# Shaping an antibody against a PqqD family protein

The surface covered by this antibody was mostly helical, a greasy patch flanked by loops and charged side chains. It belonged to a PqqD family protein from an unclassified Rathayibacter.

Target sequence: MTTVDPGALDHAVWARSDQLAFVEDDTEAVLLDLLSPFPVPLVLKGTAHAIWRRLEHPSTTVEILAGLADEYGVPREVLEEDVLSFLLQLSTADVVHRLPSR

Starting antibody Fv: VH: QVQLQQPGAELVKPGASVKLSCKASGYSYFLDLMNWVKQRPGQGLEWIGNVLRGYGYPNYNEKFKNKATLTVDTSSSTAYMQLSSLTSDDSAFYYCVRTDHMGRFYWGQGTLVTVSA VL: EIVMTQAAPSVPVTPGESVSISCRSSKSVKDSDGNNVLNWFLQRPGQSPQLLIYRASNRASGVPDRFSGSGSETAFTLRTSRVEAEDVGVYYCMQNLQGRWTFGSGTKLELK

A model of the two together, with the target as the first chain:
Amino acid sequence: MTTVDPGALDHAVWARSDQLAFVEDDTEAVLLDLLSPFPVPLVLKGTAHAIWRRLEHPSTTVEILAGLADEYGVPREVLEEDVLSFLLQLSTADVVHRLPSR
Amino acid sequence: QVQLQQPGAELVKPGASVKLSCKASGYSYFLDLMNWVKQRPGQGLEWIGNVLRGYGYPNYNEKFKNKATLTVDTSSSTAYMQLSSLTSDDSAFYYCVRTDHMGRFYWGQGTLVTVSA
Amino acid sequence: EIVMTQAAPSVPVTPGESVSISCRSSKSVKDSDGNNVLNWFLQRPGQSPQLLIYRASNRASGVPDRFSGSGSETAFTLRTSRVEAEDVGVYYCMQNLQGRWTFGSGTKLELK
């Protein structure tokens, strides 16, 4: 019998980096890493911007997925792979951080 | 700026099918819904359904699930609605309406479908 | 299934007067984030609907500040002060909770 593994990062808590300055409008956020020795503006559009907006307060992977799934009227599994991929990309870019253990 | 291009009119016979297109331009977002809305002349607005861009996941108003088929071609940024088994009750303006990830609405100019023998 | 009710099919007004248009939903339109996903559109003759108000009270870009929206959960009001000739048309409320839409039947604003 095949089992389905639960999401490994479901309970990971994501938060916006507090080292950023940003401005935001209806379509995008423009971020600047204040601690970077080579500060280049990072522009968040589309899905990345949508995820950024979900992180106004620290949120778990499950909470982010539930909010997006509810907003767009789709099952969580439709979005899961892409949302997690973008969270990890944003973490690599130091835009969001996974908070220390809970 | 997002612009939606719809053909102006379609003349079709009863019992046939028609496939309406809605091409998006200036549009780069993935978490967007493409909605379809019916409006008979002089009457109100009815939501038909939508498709989540990039995923092809449709939602239908139950009233239309046996009438309309909603699809998207992500490579051309074009959404489609096929209406089947056409009757005079299907004669209406049909709008495509994009909802962006900020909750804004962008309306096409509509396609007038006329079902006539 | 959320039914949107606009009790008044038309509202006659004199230019310069204030007018309120009501909309009620059969269920709460509050999403999991606490936002009321209730929108107001104006459809002028021969045109596509134009967004006026989103999330119950937020004016869309380019909409005159004489338009305002209020209400929560199941009861909502669109108000316009100092009605102008360009305000003539049909006003629709619409909820889009969970990406599913329901329109009210519309309220036509007519100049006396």

On the target, Tyr72, Val74, Pro75, Val78 and Leu79 formed the greasy patch, while Asp26, Arg53, Arg54, Asp70 and Asp82 supplied charge. Numbering runs sequentially along each chain, and antibody residues are marked heavy-chain or light-chain. All structures and binding changes were computed, and none was checked by measurement.

## Heavy-chain Tyr57Lys and Asn59Leu

We began with heavy-chain Tyr57Lys and Asn59Leu, and affinity probably sank below the running best, at this point the starting design. The tyrosine had rested against the target's Val74, Pro75 and Val78, and the asparagine had hydrogen-bonded to its Gly73 backbone. The candidate could not be placed reliably, perhaps because lysine brought charge to a greasy surface, or because leucine's side chain cannot hydrogen-bond.

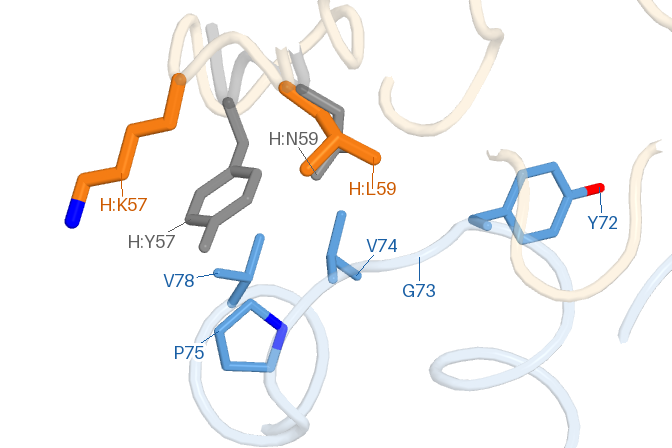
Heavy-chain Tyr57Lys and Asn59Leu overlaid on the earlier pose near target Gly73, Val74, Pro75 and Val78, with old side chains gray, new ones orange and target residues blue. Here and below, any dashes link polar atoms that lie close in one sampled model; the text counts only contacts that most of the models share.

## Light-chain Ser32Ile and Gly99Ala

With light-chain Ser32Ile and Gly99Ala, predicted recognition of the target was better. Serine's hydrogen bond to target Asp70 gave way to isoleucine lying against Ala66 and Asp70. The glycine had only grazed target Asp70 and Glu71, whereas alanine reached Tyr72. Added nonpolar contact plausibly helped, though neither mutation was tested alone. Both were carried forward.

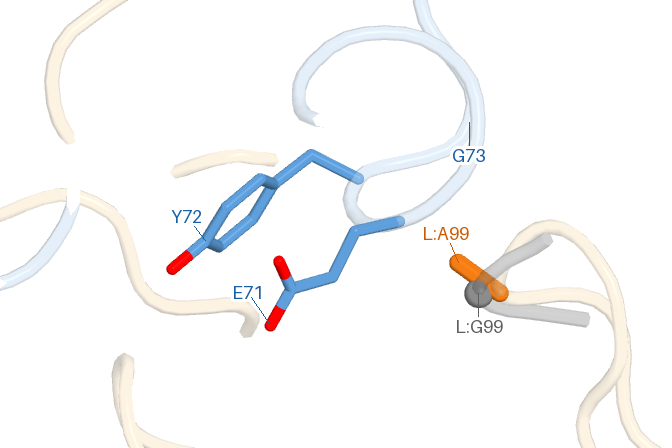
Light-chain Gly99Ala beside target Glu71, Tyr72 and Gly73.

## Heavy-chain Phe30Leu and Asn59Asp

For heavy-chain Phe30Leu with Asn59Asp, we'd expect far weaker binding than the running best's. The phenylalanine had merely brushed target Thr47, and the asparagine had bonded to the Gly73 backbone. No dependable pose emerged. Aspartate lacks asparagine's hydrogen-bond donor, which may have mattered, but so may the loss of the ring.

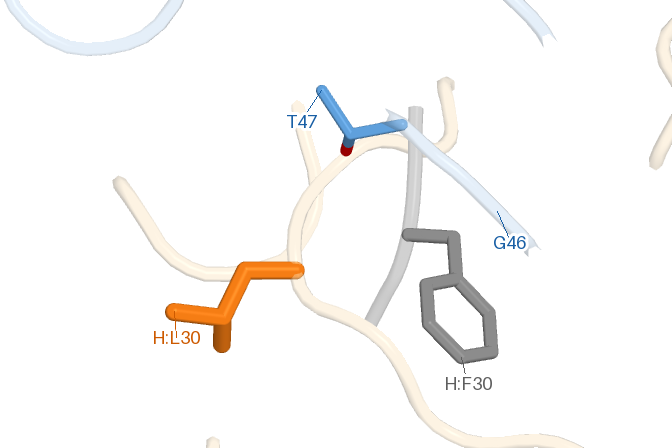
Heavy-chain Phe30Leu overlaid on the earlier pose near target Gly46 and Thr47.

## Heavy-chain His101Asp

The heavy-chain His101Asp candidate's affinity probably fell far below the running best. Histidine had nestled against target Thr27, His49 and Ala50 and hydrogen-bonded to His49; with aspartate, the binding position became uncertain. A smaller, negative side chain presumably filled this spot poorly and may have been repelled by the target's Asp26.

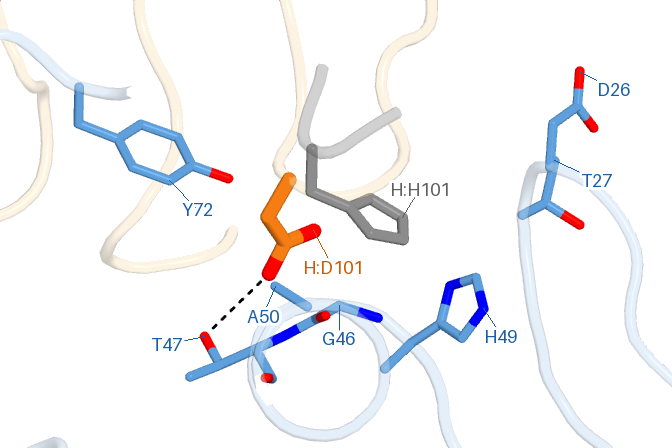
Heavy-chain His101Asp among target Asp26, Thr27, His49 and Ala50.

## Heavy-chain Tyr55Asp and Tyr57Ser

With heavy-chain Tyr55Asp and Tyr57Ser, modelled recognition was far poorer. The first tyrosine had covered target Val78, Leu79 and Asp82 and hydrogen-bonded to Asp82, while the second had covered Val74, Pro75 and Val78. The candidate found no convincing pose. Short polar replacements likely left the greasy patch bare, and the new aspartate would have faced a like charge.

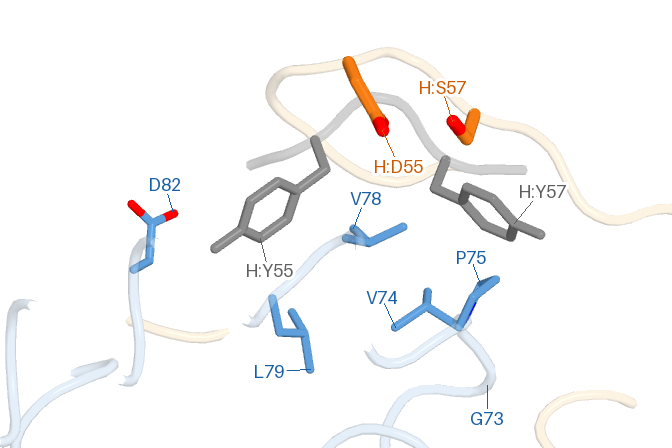
Heavy-chain Tyr55Asp and Tyr57Ser overlaid on the earlier pose near target Val74, Pro75, Val78, Leu79 and Asp82.

## Heavy-chain Leu33Pro and Met102Leu

For heavy-chain Leu33Pro with Met102Leu, expected binding was much weaker than the running best's. The original leucine had touched target Tyr72, and the methionine had lain along Asp26, His49 and Arg53. The new complex was unresolved. Proline might have distorted its loop, or branched leucine might have fitted poorly where flexible methionine had sat.

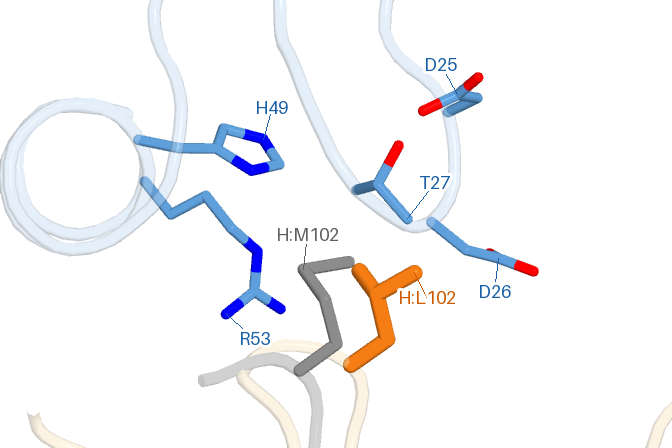
Heavy-chain Met102Leu overlaid on the earlier pose near target Asp26, His49 and Arg53.

## Heavy-chain Leu31His and light-chain Ile32Arg

Combining heavy-chain Leu31His with light-chain Ile32Arg probably dropped affinity far below the running best. Leucine had pressed against target Thr47 and Tyr72, and isoleucine against Ala66 and Asp70. No trustworthy arrangement replaced those contacts. Both mutations put polar groups where nonpolar ones had fitted, and any attraction between arginine and target Asp70 apparently failed to compensate.

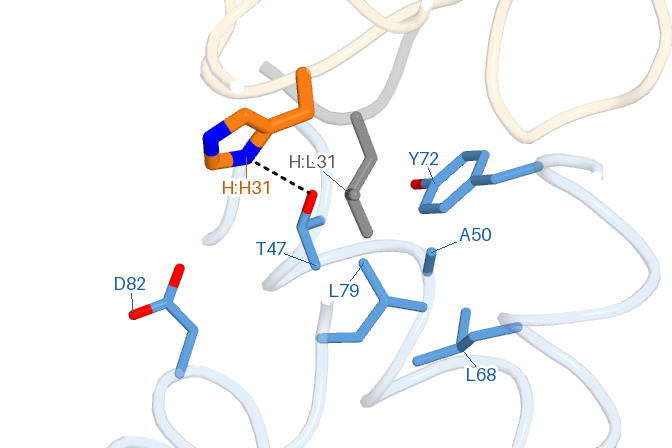
Heavy-chain Leu31His near target Thr47, Ala50, Leu68 and Tyr72.

## Heavy-chain Leu52Met and Asn59Pro

In the heavy-chain Leu52Met and Asn59Pro candidate, computed recognition was far poorer. Leucine had sat against target Tyr72 and Val74, and asparagine had held the Gly73 backbone. The pose was now unclear. Methionine kept the greasy character in a different shape, while proline removed a hydrogen-bond donor and constrained the backbone; either could have been responsible.

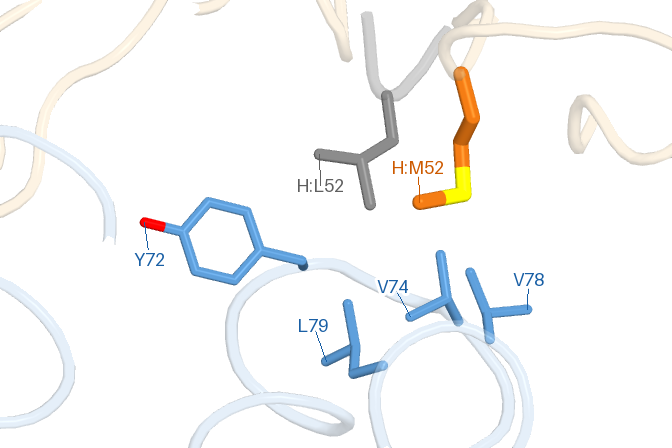
Heavy-chain Leu52Met overlaid on the earlier pose near target Tyr72, Val74, Val78 and Leu79.

## Heavy-chain Phe30His and Leu52Phe

For heavy-chain Phe30His with Leu52Phe, we'd expect binding well below the running best's. Again the antibody could not be placed with confidence. The new phenylalanine may have crowded target Tyr72 and Val74, where leucine had fitted. The old one had scarcely reached target Thr47, though it might have supported its own loop.

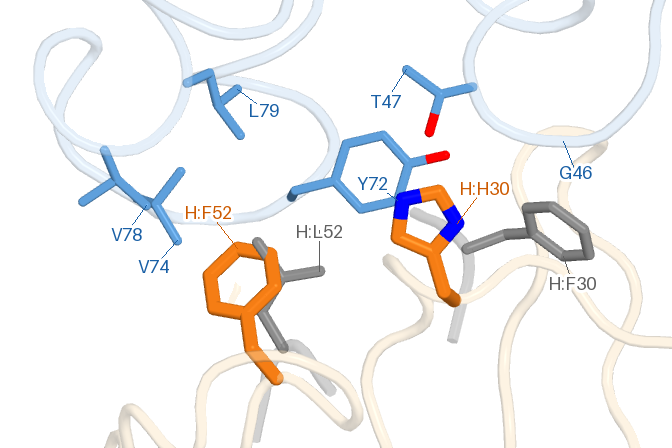
Heavy-chain Leu52Phe and Phe30His overlaid on the earlier pose near target Thr47, Tyr72 and Val74.

## Heavy-chain Arg53Met and Asp100Arg

With heavy-chain Arg53Met and Asp100Arg, affinity probably rose above the running best. Heavy-chain position 53 made no lasting target contact before or after. The aspartate had only skimmed target Tyr72, but the new arginine lay against Thr27, hydrogen-bonded to the Thr27 backbone and to His49, and used its own backbone to bond to Tyr72.

Meanwhile heavy-chain His101 left target His49 and Ala50 for Arg53. A long, positive side chain plausibly suited the acidic loop around target Thr27, although the pairing left the credit unsettled. Both mutations were kept.

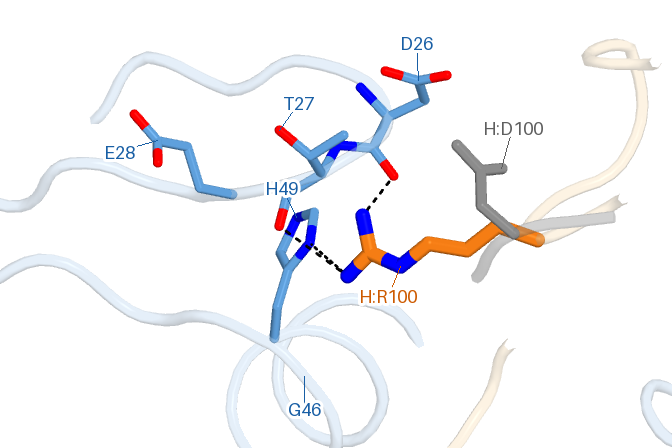
Heavy-chain Asp100Arg beside target Asp26, Thr27, Glu28 and His49.

## Heavy-chain Tyr55Phe

In the heavy-chain Tyr55Phe candidate, predicted recognition was poorer. The ring still covered target Val78, Leu79 and Asp82, but the hydrogen bond to Asp82 vanished with the hydroxyl. A new contact between heavy-chain Tyr27 and target Lys45 did not make up the difference. This lone mutation suggested that the hydroxyl itself mattered.

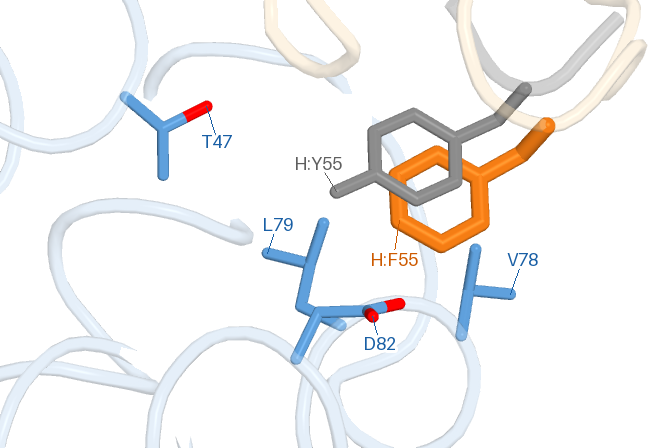
Heavy-chain Tyr55Phe near target Thr47, Val78, Leu79 and Asp82.

## Heavy-chain Tyr106Leu

For heavy-chain Tyr106Leu, we'd expect binding on par with the running best's. Tyrosine had hydrogen-bonded to target Asp26, whereas leucine made no steady contact, and heavy-chain His101 lost its packing against target Arg53. Perhaps in compensation, heavy-chain Phe30 settled against target Thr47, and the heavy-chain Met102 backbone bonded to target Glu71. The mutation was not kept.

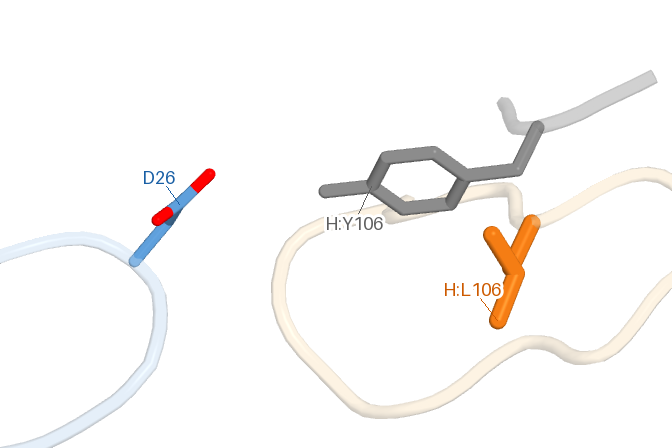
Heavy-chain Tyr106Leu near target Asp26.

## Heavy-chain Leu52Val

The heavy-chain Leu52Val candidate's affinity probably slipped below the running best. Leucine had spanned target Tyr72 and Val74, but the shorter valine reached only Val74, and heavy-chain Tyr55 no longer packed against target Asp82. Together with the methionine and phenylalanine candidates, this hinted that shape mattered here as well as greasiness.

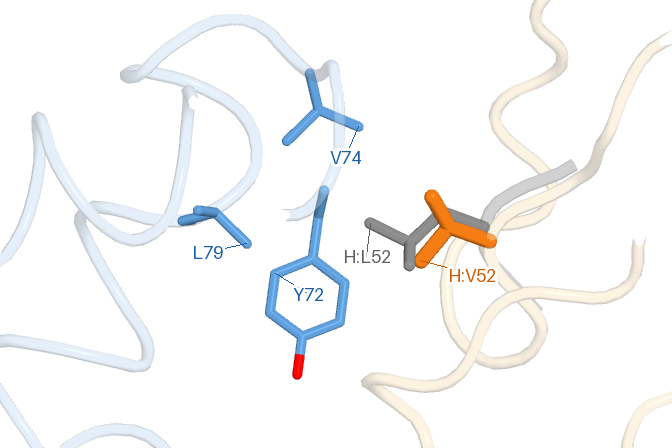
Heavy-chain Leu52Val near target Tyr72, Val74 and Leu79.

## Heavy-chain Leu33His

With heavy-chain Leu33His, modelled recognition was far better. Leucine had simply leaned on target Tyr72; histidine kept that contact and hydrogen-bonded to the same residue's backbone. A ring able to do both jobs seemed well suited here.

Shifts elsewhere may have contributed. Heavy-chain Tyr29 moved from target Lys45 and Gly46 to Thr27 and bonded to His49, heavy-chain Tyr55 gained a hydrogen bond to target Thr47, and light-chain Ala99 lost touch with target Tyr72. This candidate became the running best.

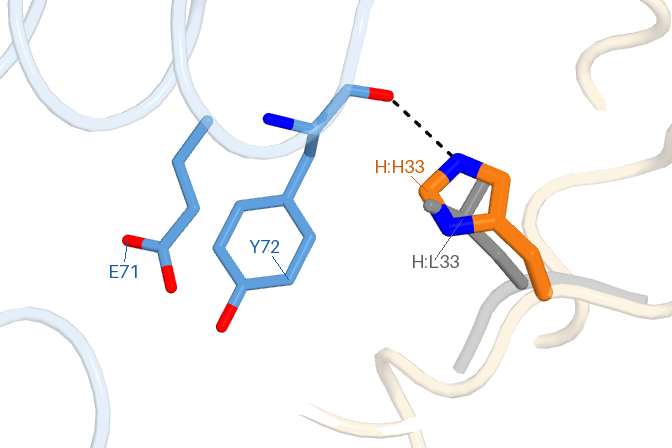
Heavy-chain Leu33His beside target Glu71 and Tyr72.

## Heavy-chain Tyr55Trp and light-chain Asp33Gln

For heavy-chain Tyr55Trp with light-chain Asp33Gln, expected binding was far weaker than the running best's. The tyrosine had covered target Val78 and Leu79 while bonding to Thr47 and Asp82, and the aspartate had formed a salt bridge with Arg54. No reliable pose remained. Bulkier tryptophan lacked the hydroxyl and glutamine lacked the charge, so both could have hurt.

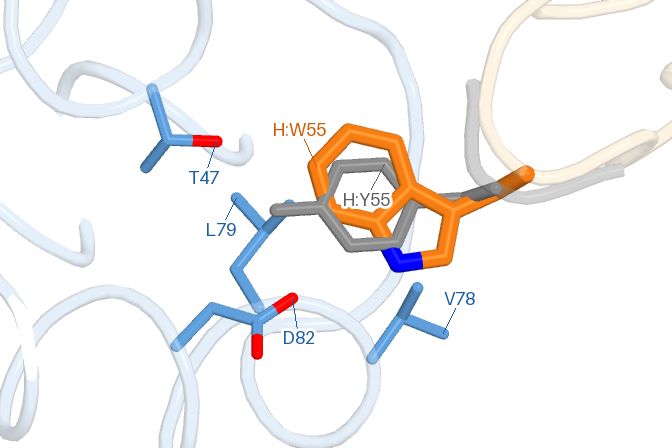
Heavy-chain Tyr55Trp near target Thr47, Val78, Leu79 and Asp82.

## Heavy-chain Leu31Gly and Asn59Leu

With heavy-chain Leu31Gly and Asn59Leu, affinity probably sank far below the running best, and the docking was ambiguous. Glycine offered no side chain to replace leucine's contact with target Tyr72, and the new leucine could not reproduce asparagine's bond to the Gly73 backbone. Losing both likely loosened the hold on this stretch of the target.

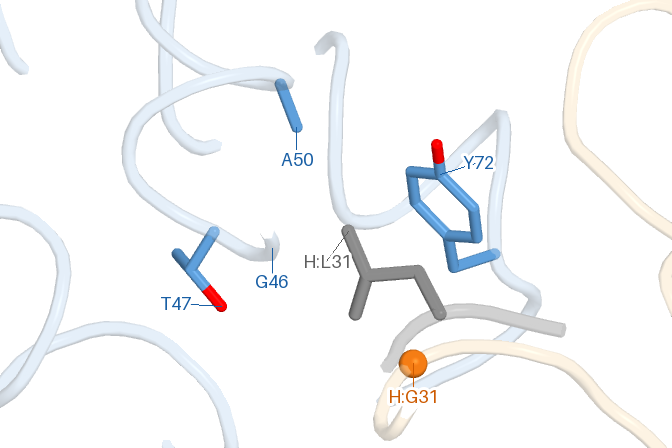
Heavy-chain Leu31Gly overlaid on the earlier pose near target Thr47, Ala50 and Tyr72.

## The resulting antibody

The overall best carried heavy-chain Leu33His, Arg53Met and Asp100Arg with light-chain Ser32Ile and Gly99Ala. Its interface was modelled with confidence, and it was predicted to bind far better than the start.

Final sequence: VH: QVQLQQPGAELVKPGASVKLSCKASGYSYFLDHMNWVKQRPGQGLEWIGNVLMGYGYPNYNEKFKNKATLTVDTSSSTAYMQLSSLTSDDSAFYYCVRTRHMGRFYWGQGTLVTVSA VL: EIVMTQAAPSVPVTPGESVSISCRSSKSVKDIDGNNVLNWFLQRPGQSPQLLIYRASNRASGVPDRFSGSGSETAFTLRTSRVEAEDVGVYYCMQNLQARWTFGSGTKLELK

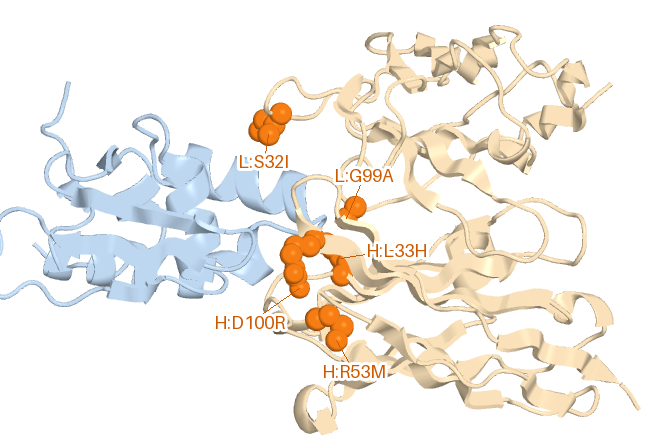
The whole final complex, with the target pale blue, the antibody pale orange and side chains that differ from the start as orange spheres.

## What this target wants from a binder

The predictions favored close packing backed by hydrogen bonds around the target's Tyr72 and the greasy patch beside it. On the heavy chain, that meant His33 to cover Tyr72 and bond to its backbone, leucines at 31 and 52, Tyr57 over Val74, Pro75 and Val78, and Tyr55 with its hydroxyl reaching Thr47 and Asp82. Every candidate replacing heavy-chain Asn59, the partner of the target's Gly73 backbone, was predicted to bind worse, although it was never changed alone.

Around the edges, the predictions favored complementary charge. In the final model, heavy-chain Arg100 and Arg104 formed salt bridges with target Asp26, while heavy-chain His101 lay against target Asp26 and Arg53, and heavy-chain Tyr29 bonded to target His49. Light-chain Asp33 paired with target Arg54, light-chain Gln98 bonded to target Asp70, and nonpolar light-chain Ile32 covered target Ala66, Gly67 and Asp70.

The clearest things to avoid, judging by single mutations, were an acid at heavy-chain 101, a shorter side chain at heavy-chain 52 and loss of the heavy-chain Tyr55 hydroxyl. More tentatively, paired mutations argued against prolines in the contact loops and against charged or very small side chains over the greasy patch.